The target was F0F1 ATP synthase subunit epsilon from Spiroplasma.

Target sequence: MSGLRLKIITPNGIYLDKEVEYVNTQTVAGDMTIYSRHASIVSTLKIGVVKYATDKGIQYVHVHRGLLRVNQNQVLILSQWLYLVDEKGKKTGEKF

Starting nanobody, numbered sequentially along the chain: EVQLVESGGGLVQPGGSLRLSCTASGMKYEILLMGWYRQAPGNQRELAATIFLEPLPNYADSVKGRFTISRDKNTVYLQMNSLKPEDTAVYYCHLLELGESLGLDEYWGQGTQVTVSS

Predicted complex (target, then binder):
């Protein structure tokens, strides 16, 4: 396993706290993919899709007004709300 | 150590109003989330309202339109209007602190009783 941990939190609580292989995000400073041992960052996420890979496959979530923090193999995403989407960005789940 | 001091509970008639406040002190790190949970006798503790550092409130369906959460620095308020007997519970202040290593630490107040009865 990569040792990368993704936490996604909304005001409704913790949506996800799970080991992942990578996290792909779009930040105001640019798009990036985060793997283990990534340098520390703090950035604003664009409204859009966050992609992450677990042992059960690739998941896509639409985040709204998110913040990204990366430190010591931890990825924290804060979002006002989110919902699941498919690889084309079509909503597949309820808002969280 | 983080301390949460709650106030504003009490006894009120149905249709009445109360305003809860909770002041946090002793934080070493960033406050990620503050809010209010409630627990009626014989029930599990449940979310009533939360608010992120950015003023984004979130409410349980059972209180939407009647309760308003707001924050001023390290103090969070819950304005409770149109109170019903079903709102009777101990209300707990809740704080989620985010450490430098992105660890999450939870803190709870001692609780303040809200009783809605004729």
């Amino acid at each position: 396993m990569s040792g990368l941990r993704l936490k996604i939190i909304t005001p409704n609580g913790i949506y996800l706290d799970k080991e992942v292989e990578y996290v792909n995000t779009q930040t105001v400073a640019g798009d990036m993919t985060i793997y283990s041992r990534h340098a520390s960052i703090v950035s604003t996420l664009k409204i859009g899709v966050v992609k992450y890979a677990t042992d059960k496959g690739i998941q896509y979530v639409h985040v709204h007004r998110g913040l990204l923090r990366v430190n010591q193999n931890q990825v924290l995403i804060l979002s006002q709300w989110l919902y699941l989407v498919d690889e084309k960005g079509k909503k597949t789940g309820e808002k969280f | 150590e983080v301390q949460l001091v709650e106030s504003g509970g009490g006894l009120v008639q149905p249709g009445g109003s109360l305003r809860l406040s909770c002041t946090a002190s002793g934080m070493k790190y960033e406050i990620l989330l503050m809010g209010w949970y409630r627990q009626a006798p014989g029930n599990q503790r449940e979310l009533a309202a939360t608010i992120f550092l950015e003023p984004l409130p979130n409410y349980a369906d059972s209180v939407k339109g009647r309760f308003t959460i707001s924050r001023d620095k390290n103090t969070v308020y819950l304005q409770m209007n149109s109170l019903k007997p079903e709102d009777t519970a101990v209300y707990y202040c809740h704080l989620l602190e985010l450490g430098e290593s992105l660890g999450l630490d939870e803190y709870w107040g001692q609780g303040t009783q809200v009783t809605v009865s004729s």

Every structure and effect described here was computed by a model rather than measured.

Round 1 tried L98→D in the nanobody's CDR3, which was predicted to be damaging. Leucine had rested against target L76, and with aspartate the model could not place the binder reliably. A charge beside that greasy side chain was probably costly, so the starting design remained the running best.

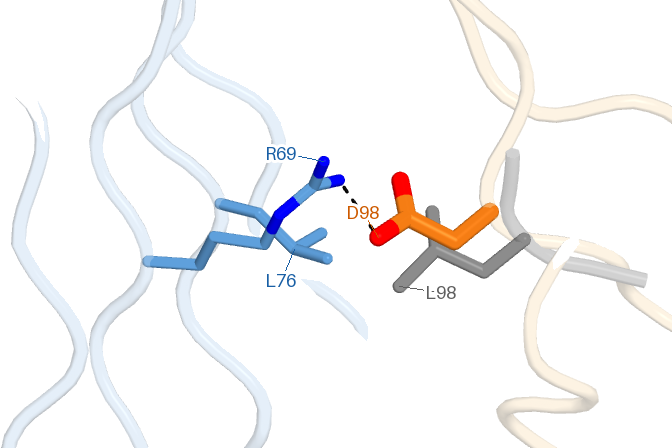
L98→D near target R69 and L76, with the old side chain in gray, the new one in orange and target residues in blue. Each close-up shows one of several predicted models, with close polar atoms joined by dashes; the text goes by what most predictions agree on, which may be fewer bonds.

Round 2 combined F52→S/L102→W, and the pair was less likely to bind, by the model. F52 in CDR2 had covered target I9, T10 and P11. L102 in CDR3 had lain against target R69, N71 and Q74 while its backbone hydrogen-bonded to target K7. No dependable pose emerged, and either lost hydrophobic cover or added bulk could have been responsible.

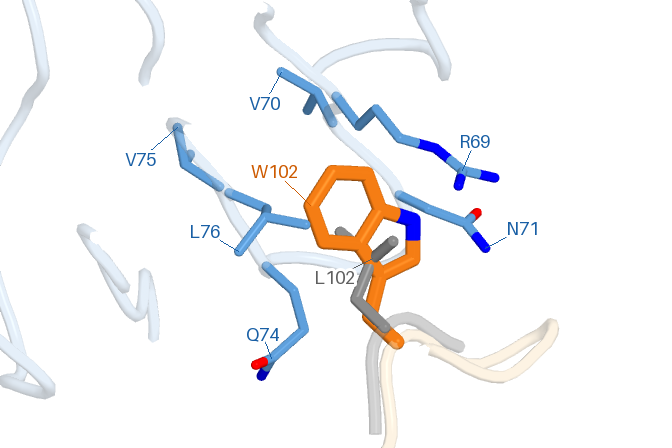
L102→W laid onto the earlier pose, near target R69, N71, Q74 and L76.

In round 3, L102→V alone was predicted to be damaging, and the pose was again uncertain. Valine is shorter and branches next to the backbone, so it may have failed to reach the surface leucine covered, or disturbed the backbone bond to target K7.

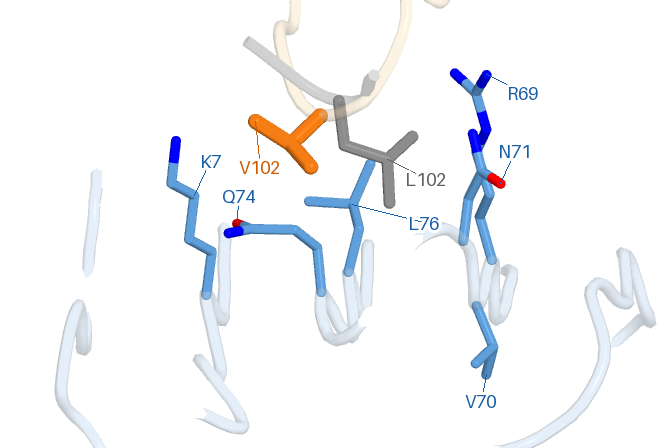
L102→V among target K7, R69, N71, Q74 and L76.

Round 4's CDR2 swap, N58→Y, was predicted to be tolerated, with no real gain. Tyrosine kept asparagine's contact with target P11 but not its hydrogen bond to target N12. Binder T50 traded a hydrogen bond to the P11 backbone for packing, binder F52 reached target S79, and binder S101 lost its bond to target Q72. Extra packing may have offset the lost bonds, and the running best stayed as it was.

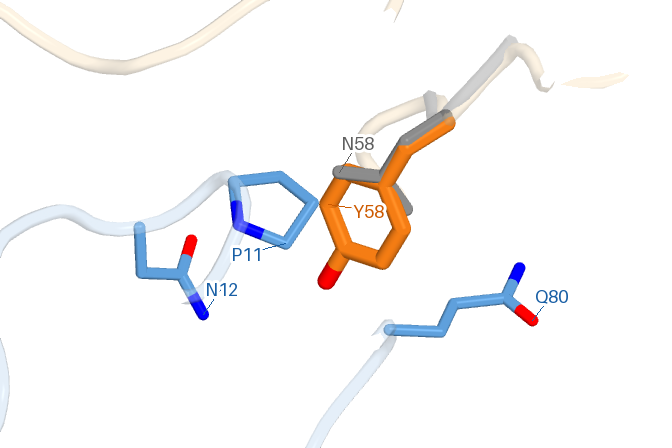
N58→Y near target P11, N12 and Q80, with the old binder laid onto the new pose.

L56→N, also in CDR2, came in round 5 and left predicted binding about the same. Leucine had only grazed target P11, whereas asparagine hydrogen-bonded to target Q80. An exposed hydrogen bond often gains little because it replaces bonds to water. The swap was not kept.

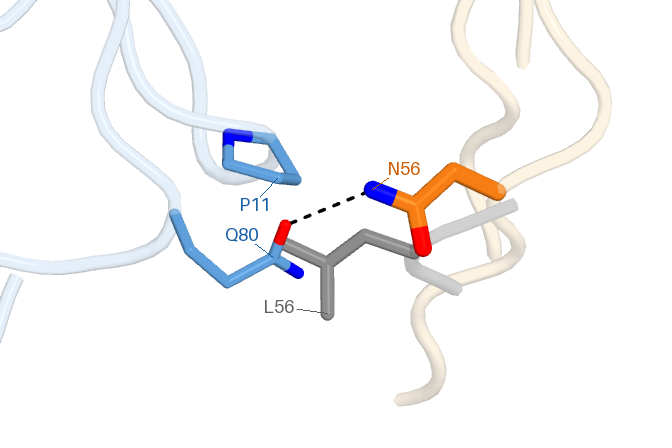
L56→N beside target P11 and Q80.

With L32→W in round 6, the nanobody was less likely to bind, by the model. This CDR1 leucine had sat against target I9 and L78, two hydrophobic strand residues. Tryptophan gave no reliable pose, suggesting that its ring was too large for the space.

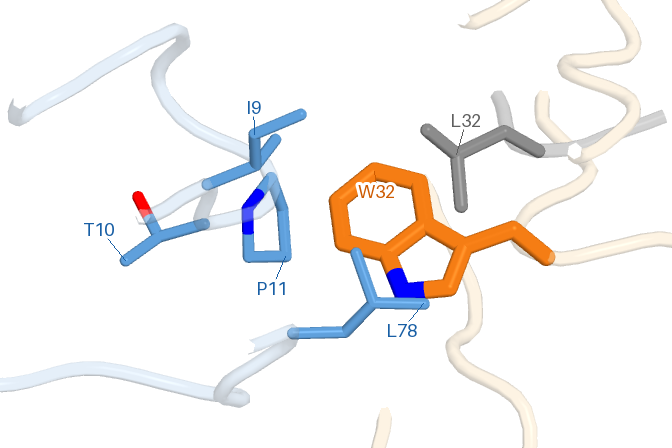
L32→W near target I9, T10, P11 and L78.

Round 7 tested L98→V, which was predicted to be advantageous and became the running best. Leucine had pressed on target L76, while valine only brushed it and target R69. Less contact does not explain a gain, though a compact nonpolar side chain may have let CDR3 settle more comfortably.

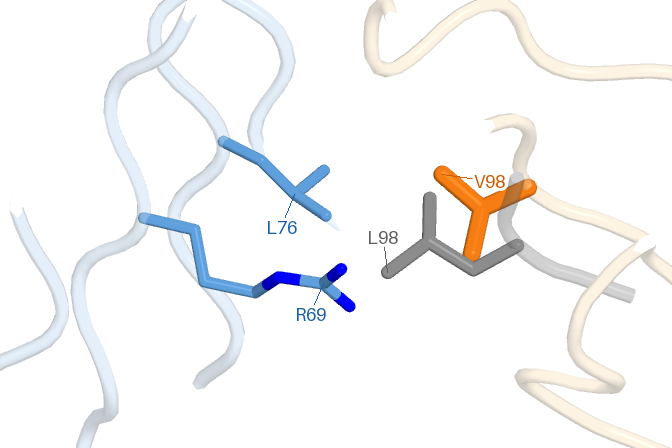
L98→V beside target R69 and L76.

The model predicted round 8's L96→Y to be damaging. This CDR3 leucine had nestled against target I9 and I14, and the tyrosine variant could not be placed with confidence. A longer, rigid ring with a polar tip probably fitted that aliphatic patch poorly.

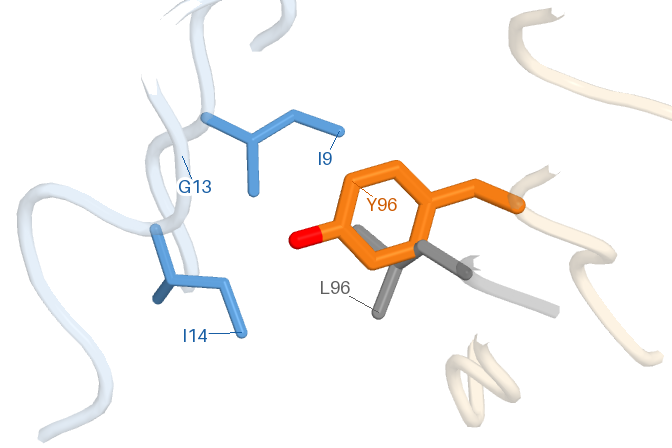
L96→Y near target I9, G13 and I14.

Round 9 paired P55→D/L56→M in CDR2, making a design that was more likely to bind, by the model. Neither old residue had held a consistent target contact in the running best, and the new aspartate made none either. Methionine lay against target Q80, while binder L104 lost contact with target I9. Methionine's reach may have helped, but so might replacing a rigid proline, and neither swap was tested alone. Both joined V98 in the running best.

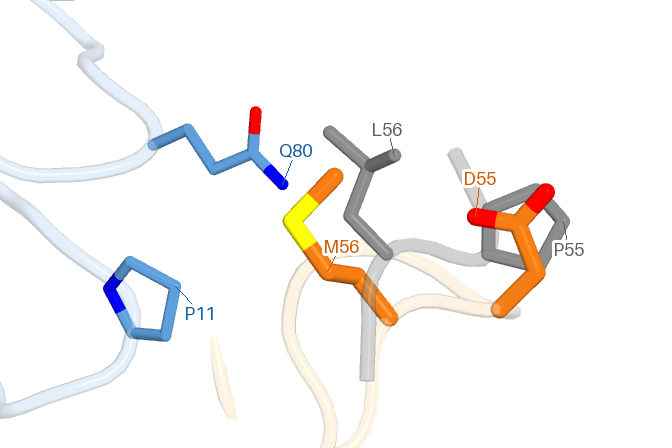
P55→D/L56→M with target P11 and Q80.

In round 10, N58→S was predicted to be severely damaging. Serine still hydrogen-bonded to target N12 but no longer touched target P11. Binder L33 also lost P11, although binder L104 regained target I9. Since tyrosine had kept the proline contact and been tolerated, covering P11 seemed to matter more than bonding to N12.

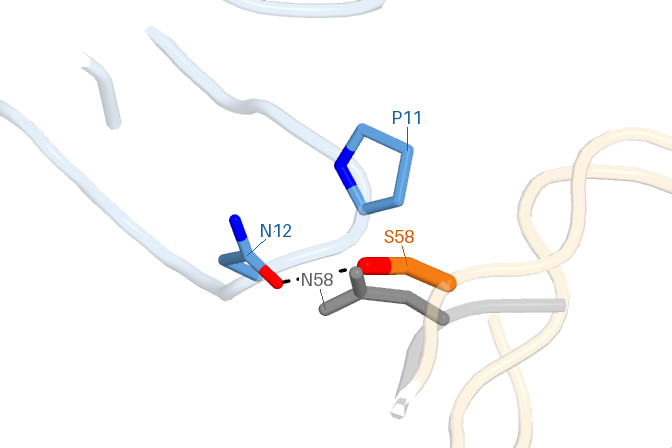
N58→S beside target P11 and N12.

P57→T followed in round 11, and the model rated it less likely to bind. Neither side chain at this CDR2 position made a lasting target contact, so the interface offered no explanation. Proline may have helped hold the loop's shape.

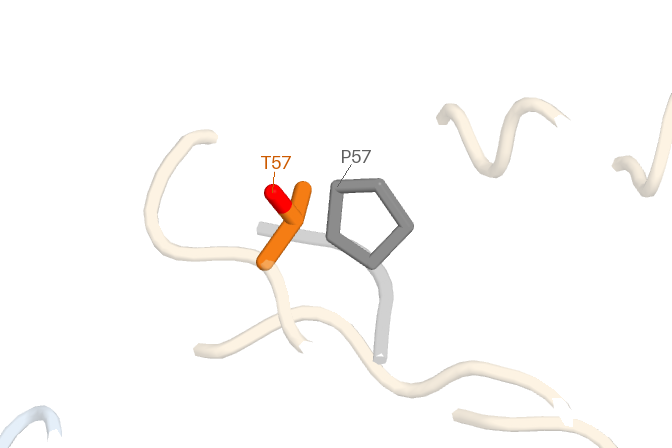
P57→T, with no target residue close enough to be drawn.

Round 12 brought V98→P/L102→R, together predicted to be highly damaging. V98 had made only light contact, but L102 had spanned target R69, V70, N71, Q74 and L76 while bonding through its backbone to target K7. The variant had no trustworthy pose. Proline could have distorted CDR3, and arginine would have put positive charge near target K7 and R69, but the two effects could not be separated.

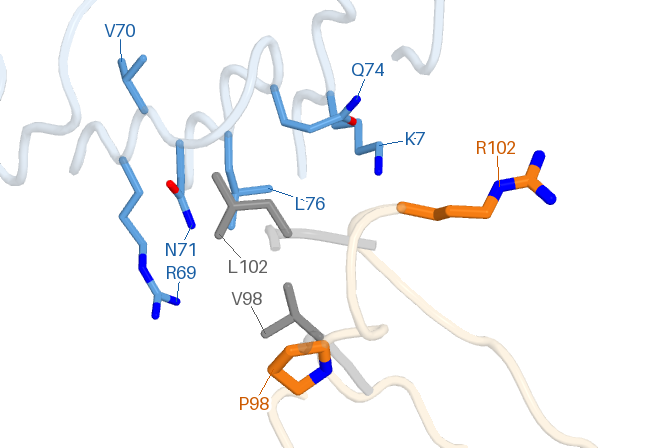
V98→P/L102→R laid onto the earlier pose, near target K7, R69, N71, Q74 and L76.

Round 13's N58→L was far less likely to bind, by the model. Asparagine had engaged target P11 and N12, while leucine left the pose unresolved. Hydrophobicity alone was evidently not enough. Asparagine and tyrosine both offer a flat group and a polar end, perhaps suiting this spot better than short serine or branched, nonpolar leucine.

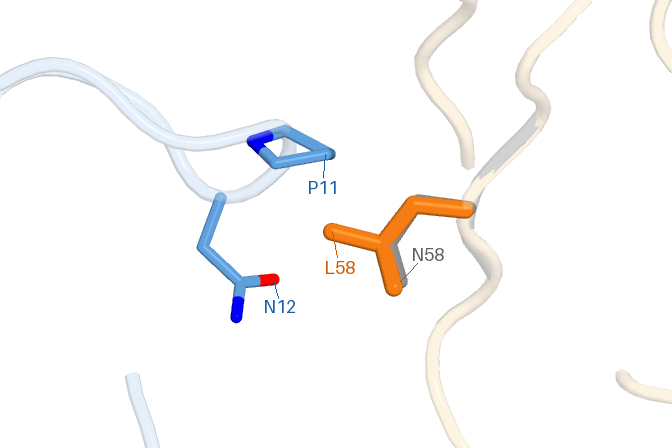
N58→L laid onto the earlier pose, near target P11 and N12.

For round 14, E30→R/V98→I was predicted to be very damaging. E30 in CDR1 had formed a salt bridge with target R69, and V98 had skimmed target R69 and L76. No convincing pose remained. Turning attraction into repulsion was a plausible cause, though isoleucine's share was unknown.

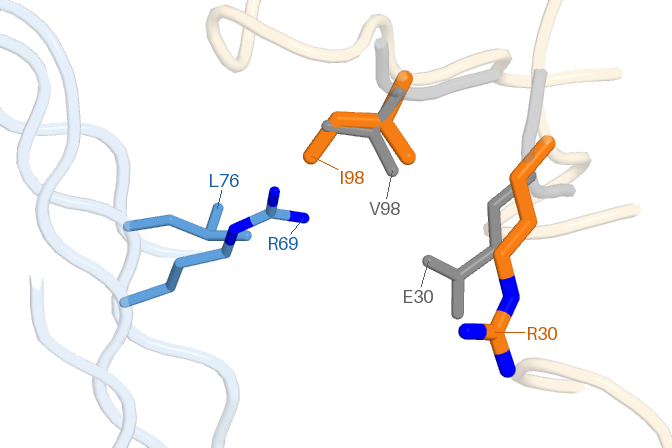
E30→R/V98→I near target R69 and L76.

Round 15 made the swap F52→L, which was predicted to be strongly advantageous and entered the running best. Phenylalanine had contacted target T10, P11 and L78, and leucine kept only T10 and P11. Binder N58 also lost its hydrogen bond to target N12. These losses did not explain the improvement, but a smaller hydrophobic side chain may have seated CDR2 better against the target loop.

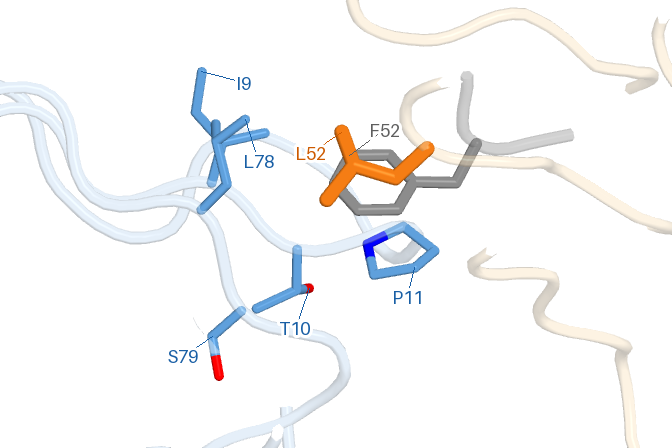
F52→L among target I9, T10, P11, L78 and S79.

V98→W, in round 16, made the nanobody much less likely to bind, by the model. Tryptophan pressed against target R69 and L76, which valine had only brushed, and binder L32 gained contact with L76. However, binder E100 lost its backbone hydrogen bond to target N71, binder L102 came off target R69, and framework L47 came off target N12. The big ring seemed to win local contact by displacing other parts of the interface.

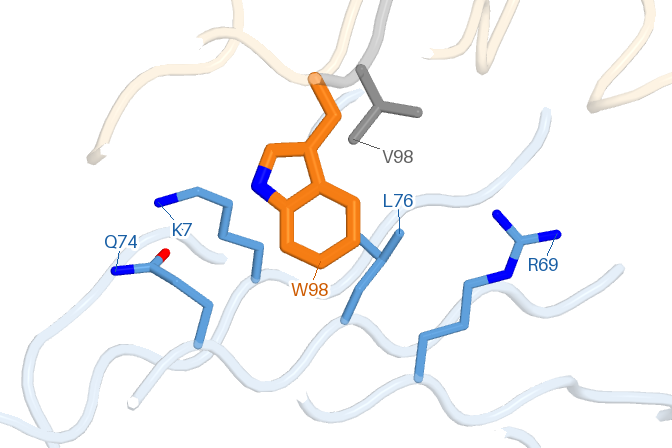
V98→W near target K7, R69, Q74 and L76.

Round 17 tried L52→M/V98→T, a combination predicted to be damaging. Methionine added target I9, L78 and S79 to leucine's contacts with T10 and P11, while threonine touched target R69 and L76 as lightly as valine had. Binder L33 gained target I9, and binder N58 recovered its bond to target N12. The added contacts did not account for the decline. Methionine's flexibility or threonine's hydroxyl beside a hydrophobic residue could have been the cost.

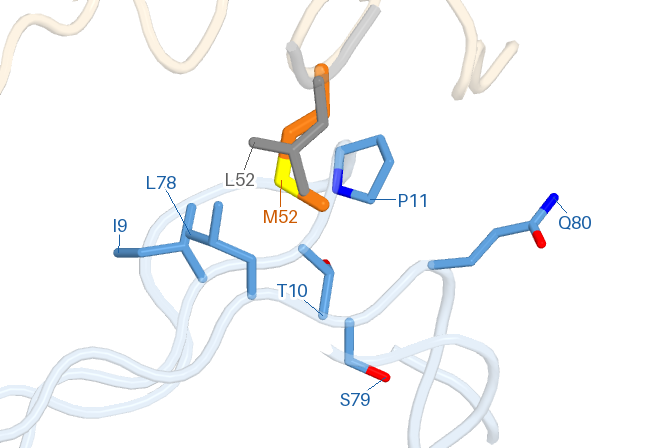
L52→M near target I9, T10, P11, L78, S79 and Q80.

The best design overall was therefore the one from round 15, carrying F52→L/P55→D/L56→M/L98→V. It had a confidently modelled interface and was far more likely to bind than the start, by the model.

Final sequence: EVQLVESGGGLVQPGGSLRLSCTASGMKYEILLMGWYRQAPGNQRELAATILLEDMPNYADSVKGRFTISRDKNTVYLQMNSLKPEDTAVYYCHLLEVGESLGLDEYWGQGTQVTVSS

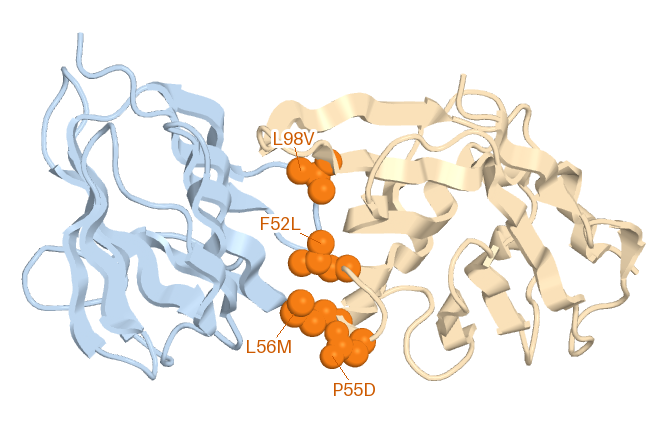
The whole final complex, with the target in pale blue, the binder in pale orange and the side chains that differ from the start as orange spheres.

Against this target, the predictions favored medium-sized aliphatic side chains over the hydrophobic strand surface. Binder L32 covered target I9 and L78, L53 also met target L78, L96 covered target I9 and I14, and L104 lay on target K7 and I14. Binder L102 spread from target R69 to L76, and position 98 did best with compact valine. Around the target's T10–N12 loop, the model preferred leucine at binder position 52 and asparagine at 58, where tyrosine had been tolerated in the starting design. Binder L33, L47 and T50 supported that patch.

Polar contacts completed the modelled interface. Binder E30 paired with target R69, S101 bonded to target Q72, and the backbones of binder E100 and L102 bonded to target N71 and K7. In the final model, binder D55 also made a salt bridge and a backbone hydrogen bond with target R65, neither seen when it was introduced, while binder M56 rested on target Q80.

The predictions argued against large aromatics at binder positions 32, 96 and 98, aspartate at 98, valine at 102, serine or leucine at 58, and threonine in place of P57. Positive charge near target K7 and R69 also looked unfavorable, although it was only tested in paired swaps. Overall, the model favored side chains that fitted the available space over those that simply touched more of the target.